Scientist: The target is a heterokaryon incompatibility domain-containing protein from Dikarya: MGGDKAGASKVLQGSAKAFELGHRYLWVDSCCIDKKSSAELTEAINSMYTWYWNAEICLAYLSDVRSVDTLLGSLWFSRGWTLQELVAPRNLHFYSATWADLGSRESWAKQISQATRISLEILQQQQDAPKGMSYSTRQLLDSYSTHKKMSWAAKRITTRTEDLAYCMIGIFGVSMPLIYGEGKAKAFRRLQEEVLKRSYDQSILVHISANPRVHF

The starting minibinder is: MKAVIIIEGEKEAKEFEKQLKEYGKENPVEYKVYQIDDLYPIYILTDKPIKELLDKITIALLKN

Here is the predicted structure of the unmutated complex.
Amino acid sequence: MGGDKAGASKVLQGSAKAFELGHRYLWVDSCCIDKKSSAELTEAINSMYTWYWNAEICLAYLSDVRSVDTLLGSLWFSRGWTLQELVAPRNLHFYSATWADLGSRESWAKQISQATRISLEILQQQQDAPKGMSYSTRQLLDSYSTHKKMSWAAKRITTRTEDLAYCMIGIFGVSMPLIYGEGKAKAFRRLQEEVLKRSYDQSILVHISANPRVHF
Amino acid sequence: MKAVIIIEGEKEAKEFEKQLKEYGKENPVEYKVYQIDDLYPIYILTDKPIKELLDKITIALLKN
């Protein structure tokens, strides 16, 4: 008889209790990958940059690549969502369809920069940089114009039209509710508003730092 | 240790998760799978080096 199973894996696999305890633990049914809920998608999209940055390593599995010769031809580089996967990690490695290690973003940085027009400096993040030193990458991103950053997404493809705006949330360092159905124009307008708010807040903080006797 | 493995393709993500679950029987691991279009980010928290986990899982994946 196969040892059925009344075991811990059954409990973990189906247990809504893992989500109730979810302050530290998030469990997903391992028999199938859950369709994203609106709440999970919203959490992921507003947290993606931080999650990728905080990971000690990120790995991109490229199902359409079998060798280094075809790496830069992968559709991975043309998707909207992968812009944050490319930019946010401190350490990024590419894996082929056969799980062969294709090398690091740093090893490919010049070729990736040529293909995507993303600055080489952004792509050359050092693997050994302390986690807390990441504000130089955020500062570097903030040094580029909104127009330049939008150019990195210009030819990328998304399934839903609003996602062209939503995939830029982490690149601009902002957060906003996701409202599928609002349409592309409104999603971009809301993104622009958040970007302007962040810029204004930063200029106020610089003013306070330069003149510590200012009181509000 | 925190890692993110972003897998393109539902079949490939399911197979990786299967091997991750097998790995979890002998090594404590916590993970969460998201879906964004055809991309499946898998957020992994483990007390072992991520390279050790990857080496074991990819060996099993290559046998299929």

Colleague: The structures and outcomes here are all predictions from a model, unverified by measurement.

Scientist: If we make K14W and K32S in the binder, do we lose affinity?

Colleague: No, predicted affinity is kept, and the start remains the baseline. Trp14, in the first helix, rests against target Lys17, while second-strand Ser32 only grazes target Arg24. Neither lysine contributed much contact.

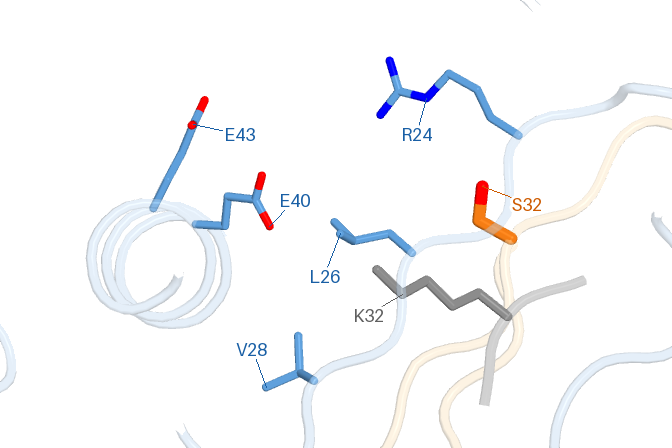
K32S near target Arg24 and Val28, with the old side chain gray, the new orange and target residues blue. In every panel, a dashed line is a polar contact in that particular model; some don't hold up in repeat predictions, and the text doesn't count them.

Scientist: Is binding diminished in the Q35M, L39F variant?

Colleague: No, it's predicted to be undiminished. Second-strand Met35 finds no steady partner. Third-strand Phe39 packs against target Trp76, Arg79, Trp81 and Thr82, a patch leucine only brushed, but binder Asp37 loses its hydrogen bond to Trp81, perhaps offsetting that.

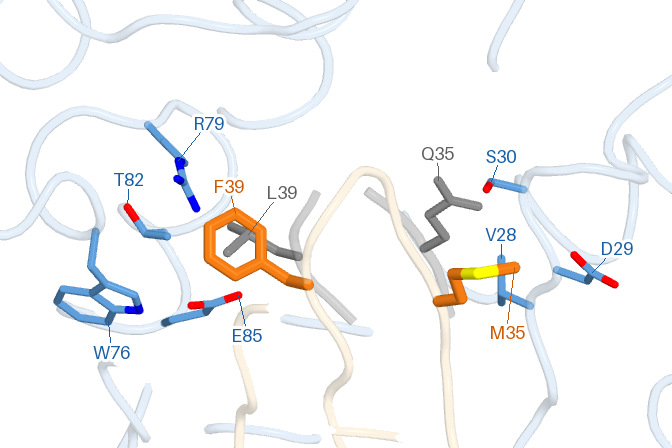
L39F and Q35M with target Trp76, Arg79 and Thr82.

Scientist: Would E8Q and D37E help or hurt the interaction?

Colleague: Help, the model says, so this becomes the baseline. First-strand Glu8 formed a salt bridge with target Arg79 but sat near the like-charged Asp64. Neutral Gln8 hydrogen-bonds to target Ser63, Asp64 and the Tyr61 backbone. In a binder loop, the longer Glu37 now bridges to Arg79, still bonding to target Thr159. Relieving repulsion while keeping Arg79 paired plausibly helps, though the credit is shared.

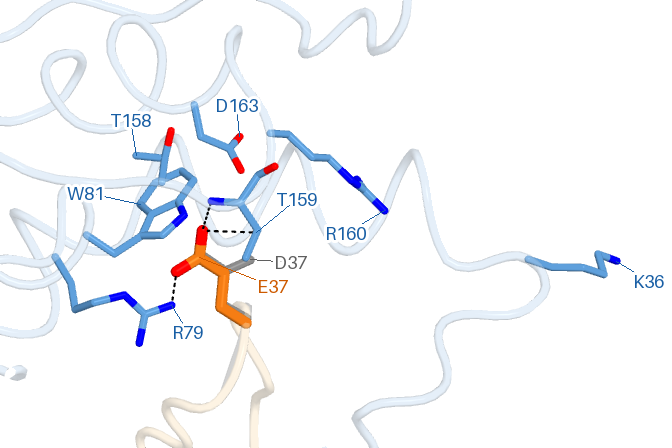
D37E with target Arg79, Trp81, Thr159 and Asp163.

Scientist: Is binding preserved, improved, or reduced following K21F and E30A?

Colleague: Preserved, by prediction. First-helix position 21 has no steady target contact as lysine or phenylalanine. Second-strand Glu30 had none either, and alanine merely skims target Leu26.

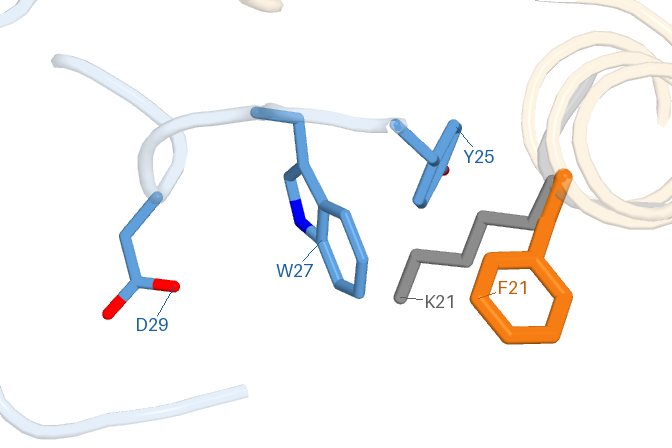
K21F with target Tyr25, Trp27 and Asp29.

Scientist: How's binding affected by Y31L and D38N?

Colleague: It isn't, really, in the model. Second-strand Leu31 gains contact with target Val28, while loop residue Asn38 gives up aspartate's salt bridge to target Arg79. That bridge may be dispensable with binder Glu37 nearby.

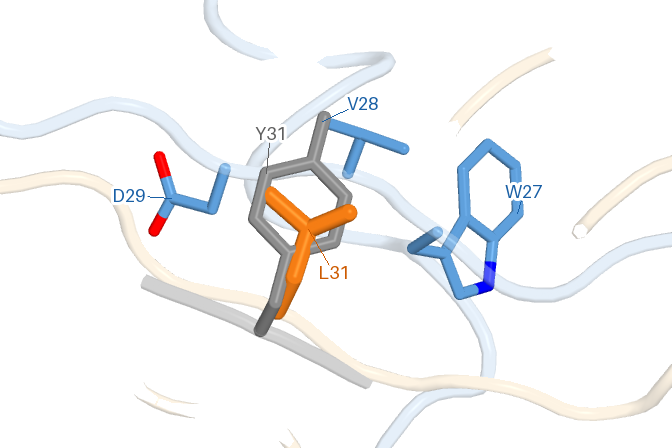
Y31L with target Trp27, Val28 and Asp29.

Scientist: If we make M1L and Y43K, do we lose affinity?

Colleague: Yes, predicted affinity falls sharply. Third-strand Tyr43 lay against target Trp51, whereas lysine makes no steady contact. The pose shifts, and the binder's first residue moves from target Glu56 to Trp51. A charge probably suits that aromatic surface poorly, but either mutation could be responsible.

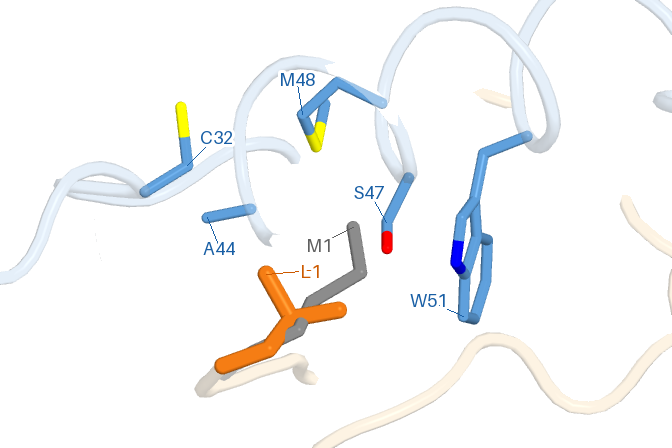
M1L with target Met48 and Trp51, the old binder overlaid on the new pose.

Scientist: Is binding diminished in the E30G, Y43A variant?

Colleague: No, computed binding holds. Binder Gly30 brushes target Leu26 and Trp27, and Ala43 still touches target Trp51 in a shifted pose. So position 43 apparently tolerates losing its ring to a small nonpolar group.

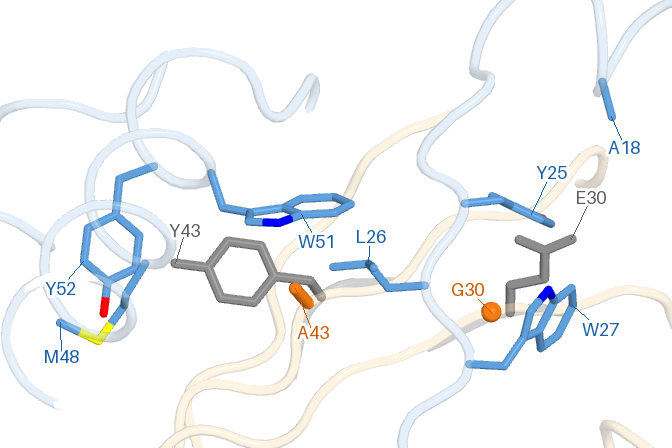
Y43A and E30G with target Leu26, Trp27 and Trp51.

Scientist: Would E30S and I50M help or hurt?

Colleague: Neither is expected. Binder Ser30 only grazes target Leu26. In the second helix, Met50 covers target Ile57 as isoleucine did, one hydrophobic side chain replacing another.

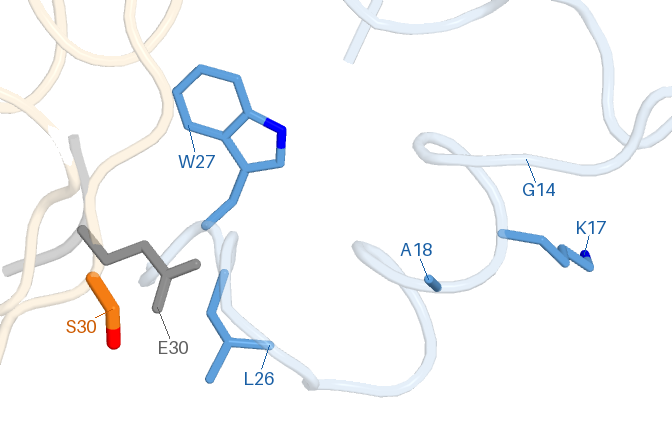
E30S with target Leu26 and Trp27.

Scientist: Is binding preserved, improved, or reduced following I7V and Y34W?

Colleague: Greatly reduced, in the prediction. First-strand Ile7 packed against target Tyr61 and Trp99, and second-strand Tyr34 against target Ala44 and Trp51. The model can't place this variant reliably, so there are no new contacts to explain the loss.

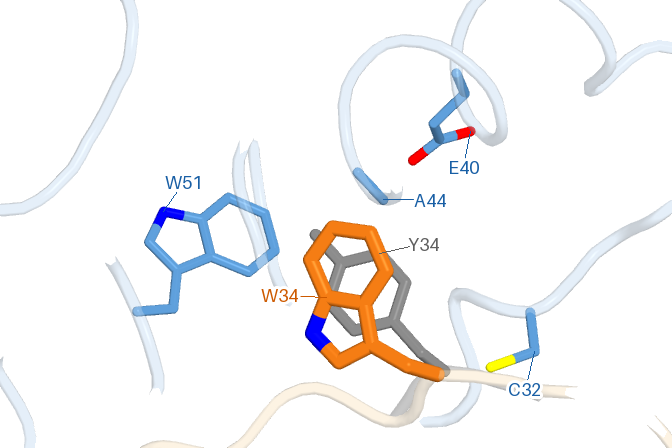
Y34W with target Ala44 and Trp51, the variant overlaid on the baseline pose.

Scientist: How's binding affected by V4T and L54F?

Colleague: Very negatively, the model suggests. First-strand Thr4 keeps valine's backbone hydrogen bonds to target Ile57 and Leu59, and its contact with Tyr52, but loses Cys58. In the second helix, Phe54 meets Leu59 instead of leucine's target partners, Tyr95 and Trp99. A hydroxyl in a greasy site or an oversized ring could be the cause.

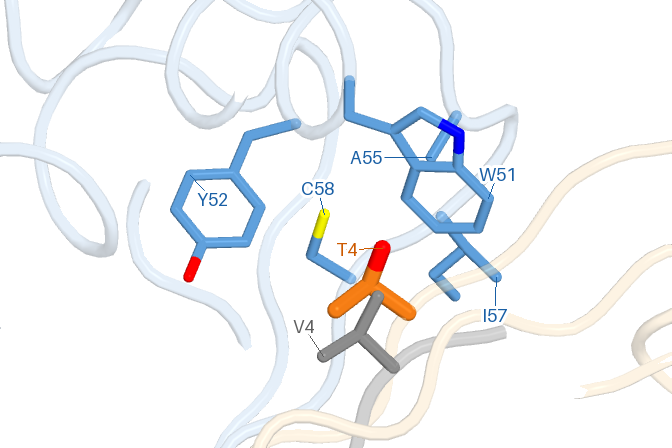
V4T with target Tyr52, Ile57 and Cys58.

Scientist: If we make Q8F and I36G, do we lose affinity?

Colleague: Yes, a large loss is predicted. Binder Phe8 lies against target Tyr61 and Trp99, abandoning glutamine's hydrogen bonds. Second-strand Gly36 has no side chain to replace isoleucine's packing against target Met48 and Trp81. Both losses may matter.

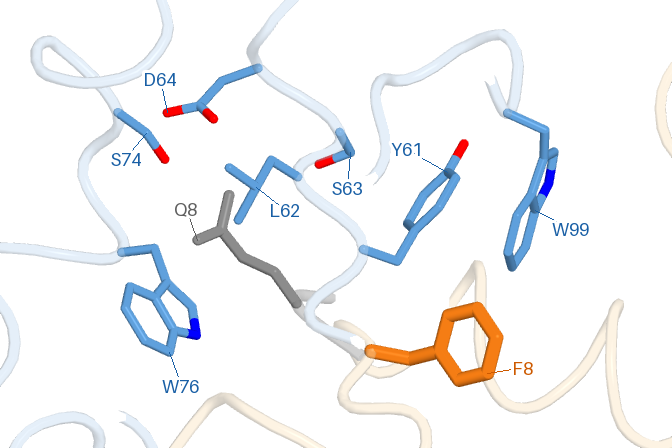
Q8F with target Tyr61, Ser63, Asp64 and Trp99.

Scientist: Is binding diminished in the K21H, Y43F variant?

Colleague: No, predicted binding is enhanced, making this the baseline. Binder His21 reaches target Trp27, where lysine had no partner. Phe43 keeps target Trp51 and adds Met48 and Tyr52. Dropping the hydroxyl may let the ring settle into this hydrophobic patch, though neither mutation is tested alone.

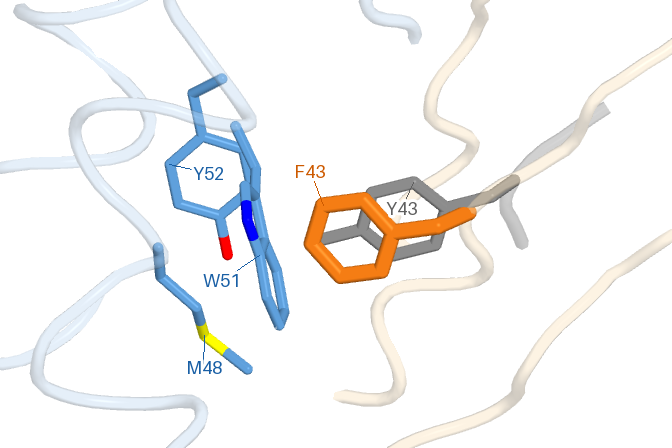
Y43F with target Met48, Trp51 and Tyr52.

Scientist: Would V4A and I5A help or hurt?

Colleague: Hurt badly, by prediction. Binder Val4 packed against target Tyr52 and Cys58, and Ile5 against Leu59 and Trp99. With alanines, the binder docks differently, its first strand lying by target Tyr25 and Leu26. Those branched side chains probably hold the strand pairing in place.

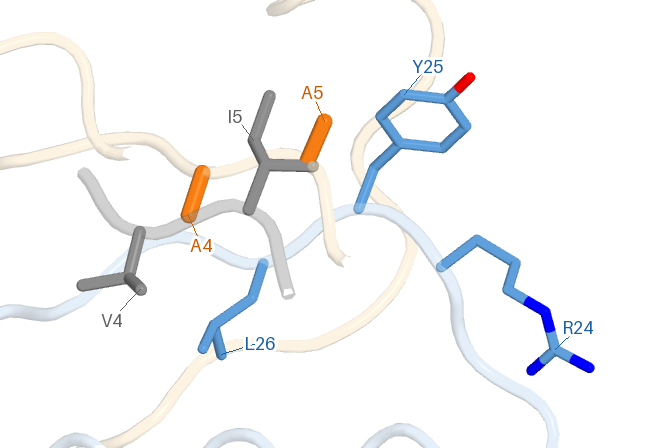
V4A and I5A with target Arg24, Tyr25 and Leu26, the old binder overlaid on the new pose.

Scientist: Is binding preserved, improved, or reduced following Q8M and Y34T?

Colleague: Reduced, in the model. Binder Met8, like phenylalanine, trades the hydrogen bonds for packing against target Tyr61 and Trp99. Thr34 loses tyrosine's contacts with target Ala44, Met48 and Trp51, and the first strand's pairing slips at target Glu56. Either substitution could account for the drop.

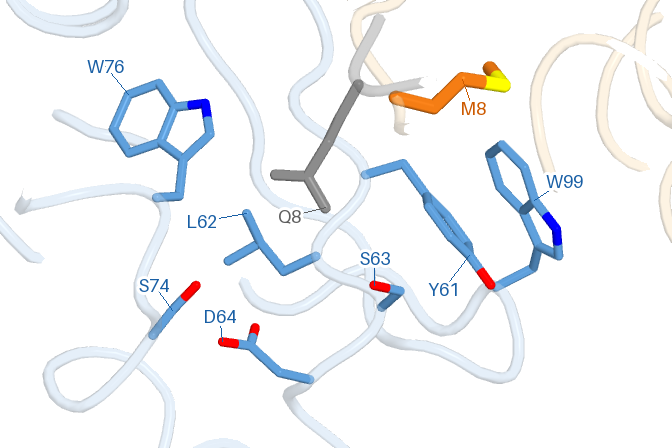
Q8M with target Tyr61, Ser63, Asp64 and Trp99.

Scientist: How's binding affected by E17D and E30I?

Colleague: Hardly at all, as computed. First-helix Asp17 gains a hydrogen bond to the backbone of target Cys31, and Ile30 packs against target Tyr25 and Leu26. But binder Glu37 loses its Arg79 salt bridge, and binder Lys32 nears target Lys36, so gains and losses may cancel.

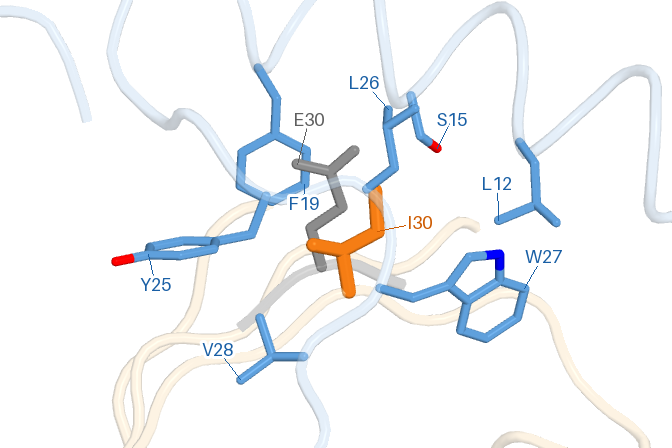
E30I with target Tyr25 and Leu26.

Scientist: If we make K2R and Y31F, do we lose affinity?

Colleague: No, it's expected to hold. Binder Arg2 bonds to target Glu56 backbone to backbone, as lysine did, which needs no particular side chain. Phe31 only skims target Val28.

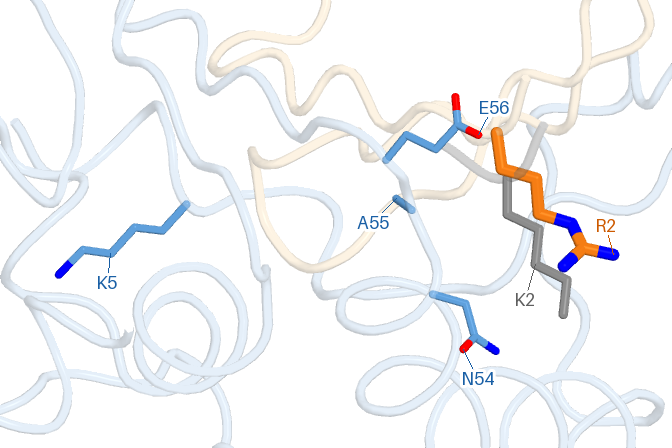
K2R with target Ala55 and Glu56.

Scientist: Is binding diminished in the I5V, E37R variant?

Colleague: Yes, the predicted drop is large. Binder Val5 keeps target Trp99 but loses Leu59. Arg37 gains a salt bridge to target Asp163 and a hydrogen bond to Tyr180, yet forfeits Arg79, Trp81 and Thr159 and approaches the positive Arg160. Charge reversal and reduced packing are both plausible causes.

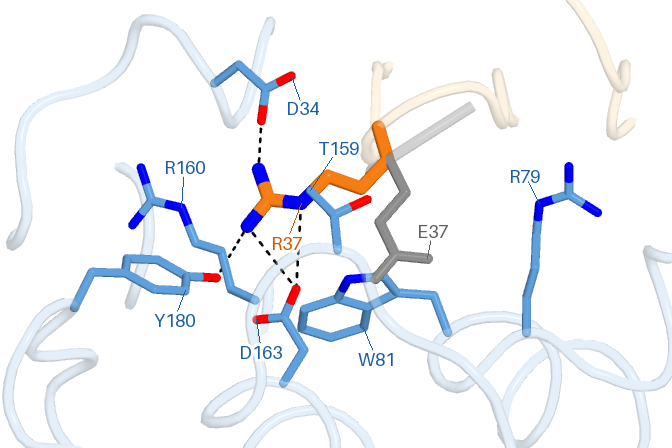
E37R with target Arg79, Arg160, Asp163 and Tyr180.

Scientist: Which design comes out best?

Colleague: The one carrying E8Q, K21H, D37E and Y43F, predicted to bind far better than the start: MKAVIIIQGEKEAKEFEKQLHEYGKENPVEYKVYQIEDLYPIFILTDKPIKELLDKITIALLKN

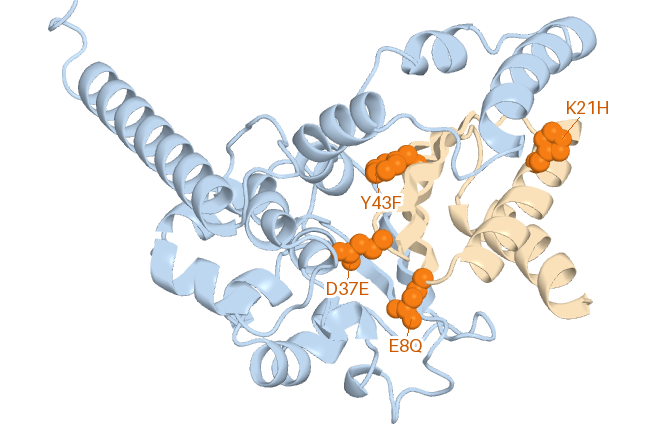
The final complex, target pale blue and binder pale orange, with mutated side chains as orange spheres.

Scientist: So what does this target want from a binder?

Colleague: The predictions favor a first strand that pairs with the target from Glu56 to Tyr61, with branched hydrophobic side chains at binder positions 4 to 7. Binder Phe16, Leu54, Thr58 and Leu61 help surround target Trp99, while Tyr34, Ile36 and Phe43 cover the patch around target Met48 and Trp51. Binder position 8 appears to prefer a neutral hydrogen-bonding side chain for target Ser63 and Asp64, and position 37 a glutamate reaching Arg79 and Thr159. His21 may add something at target Trp27, while binder positions 30 to 32 are permissive.

Since mutations come in pairs, the cautions are inferences: avoid shrinking the first strand's hydrophobic side chains or Ile36, replacing Tyr34, enlarging Leu54, making position 4 polar or position 8 greasy, and placing positive charge at 37 or 43.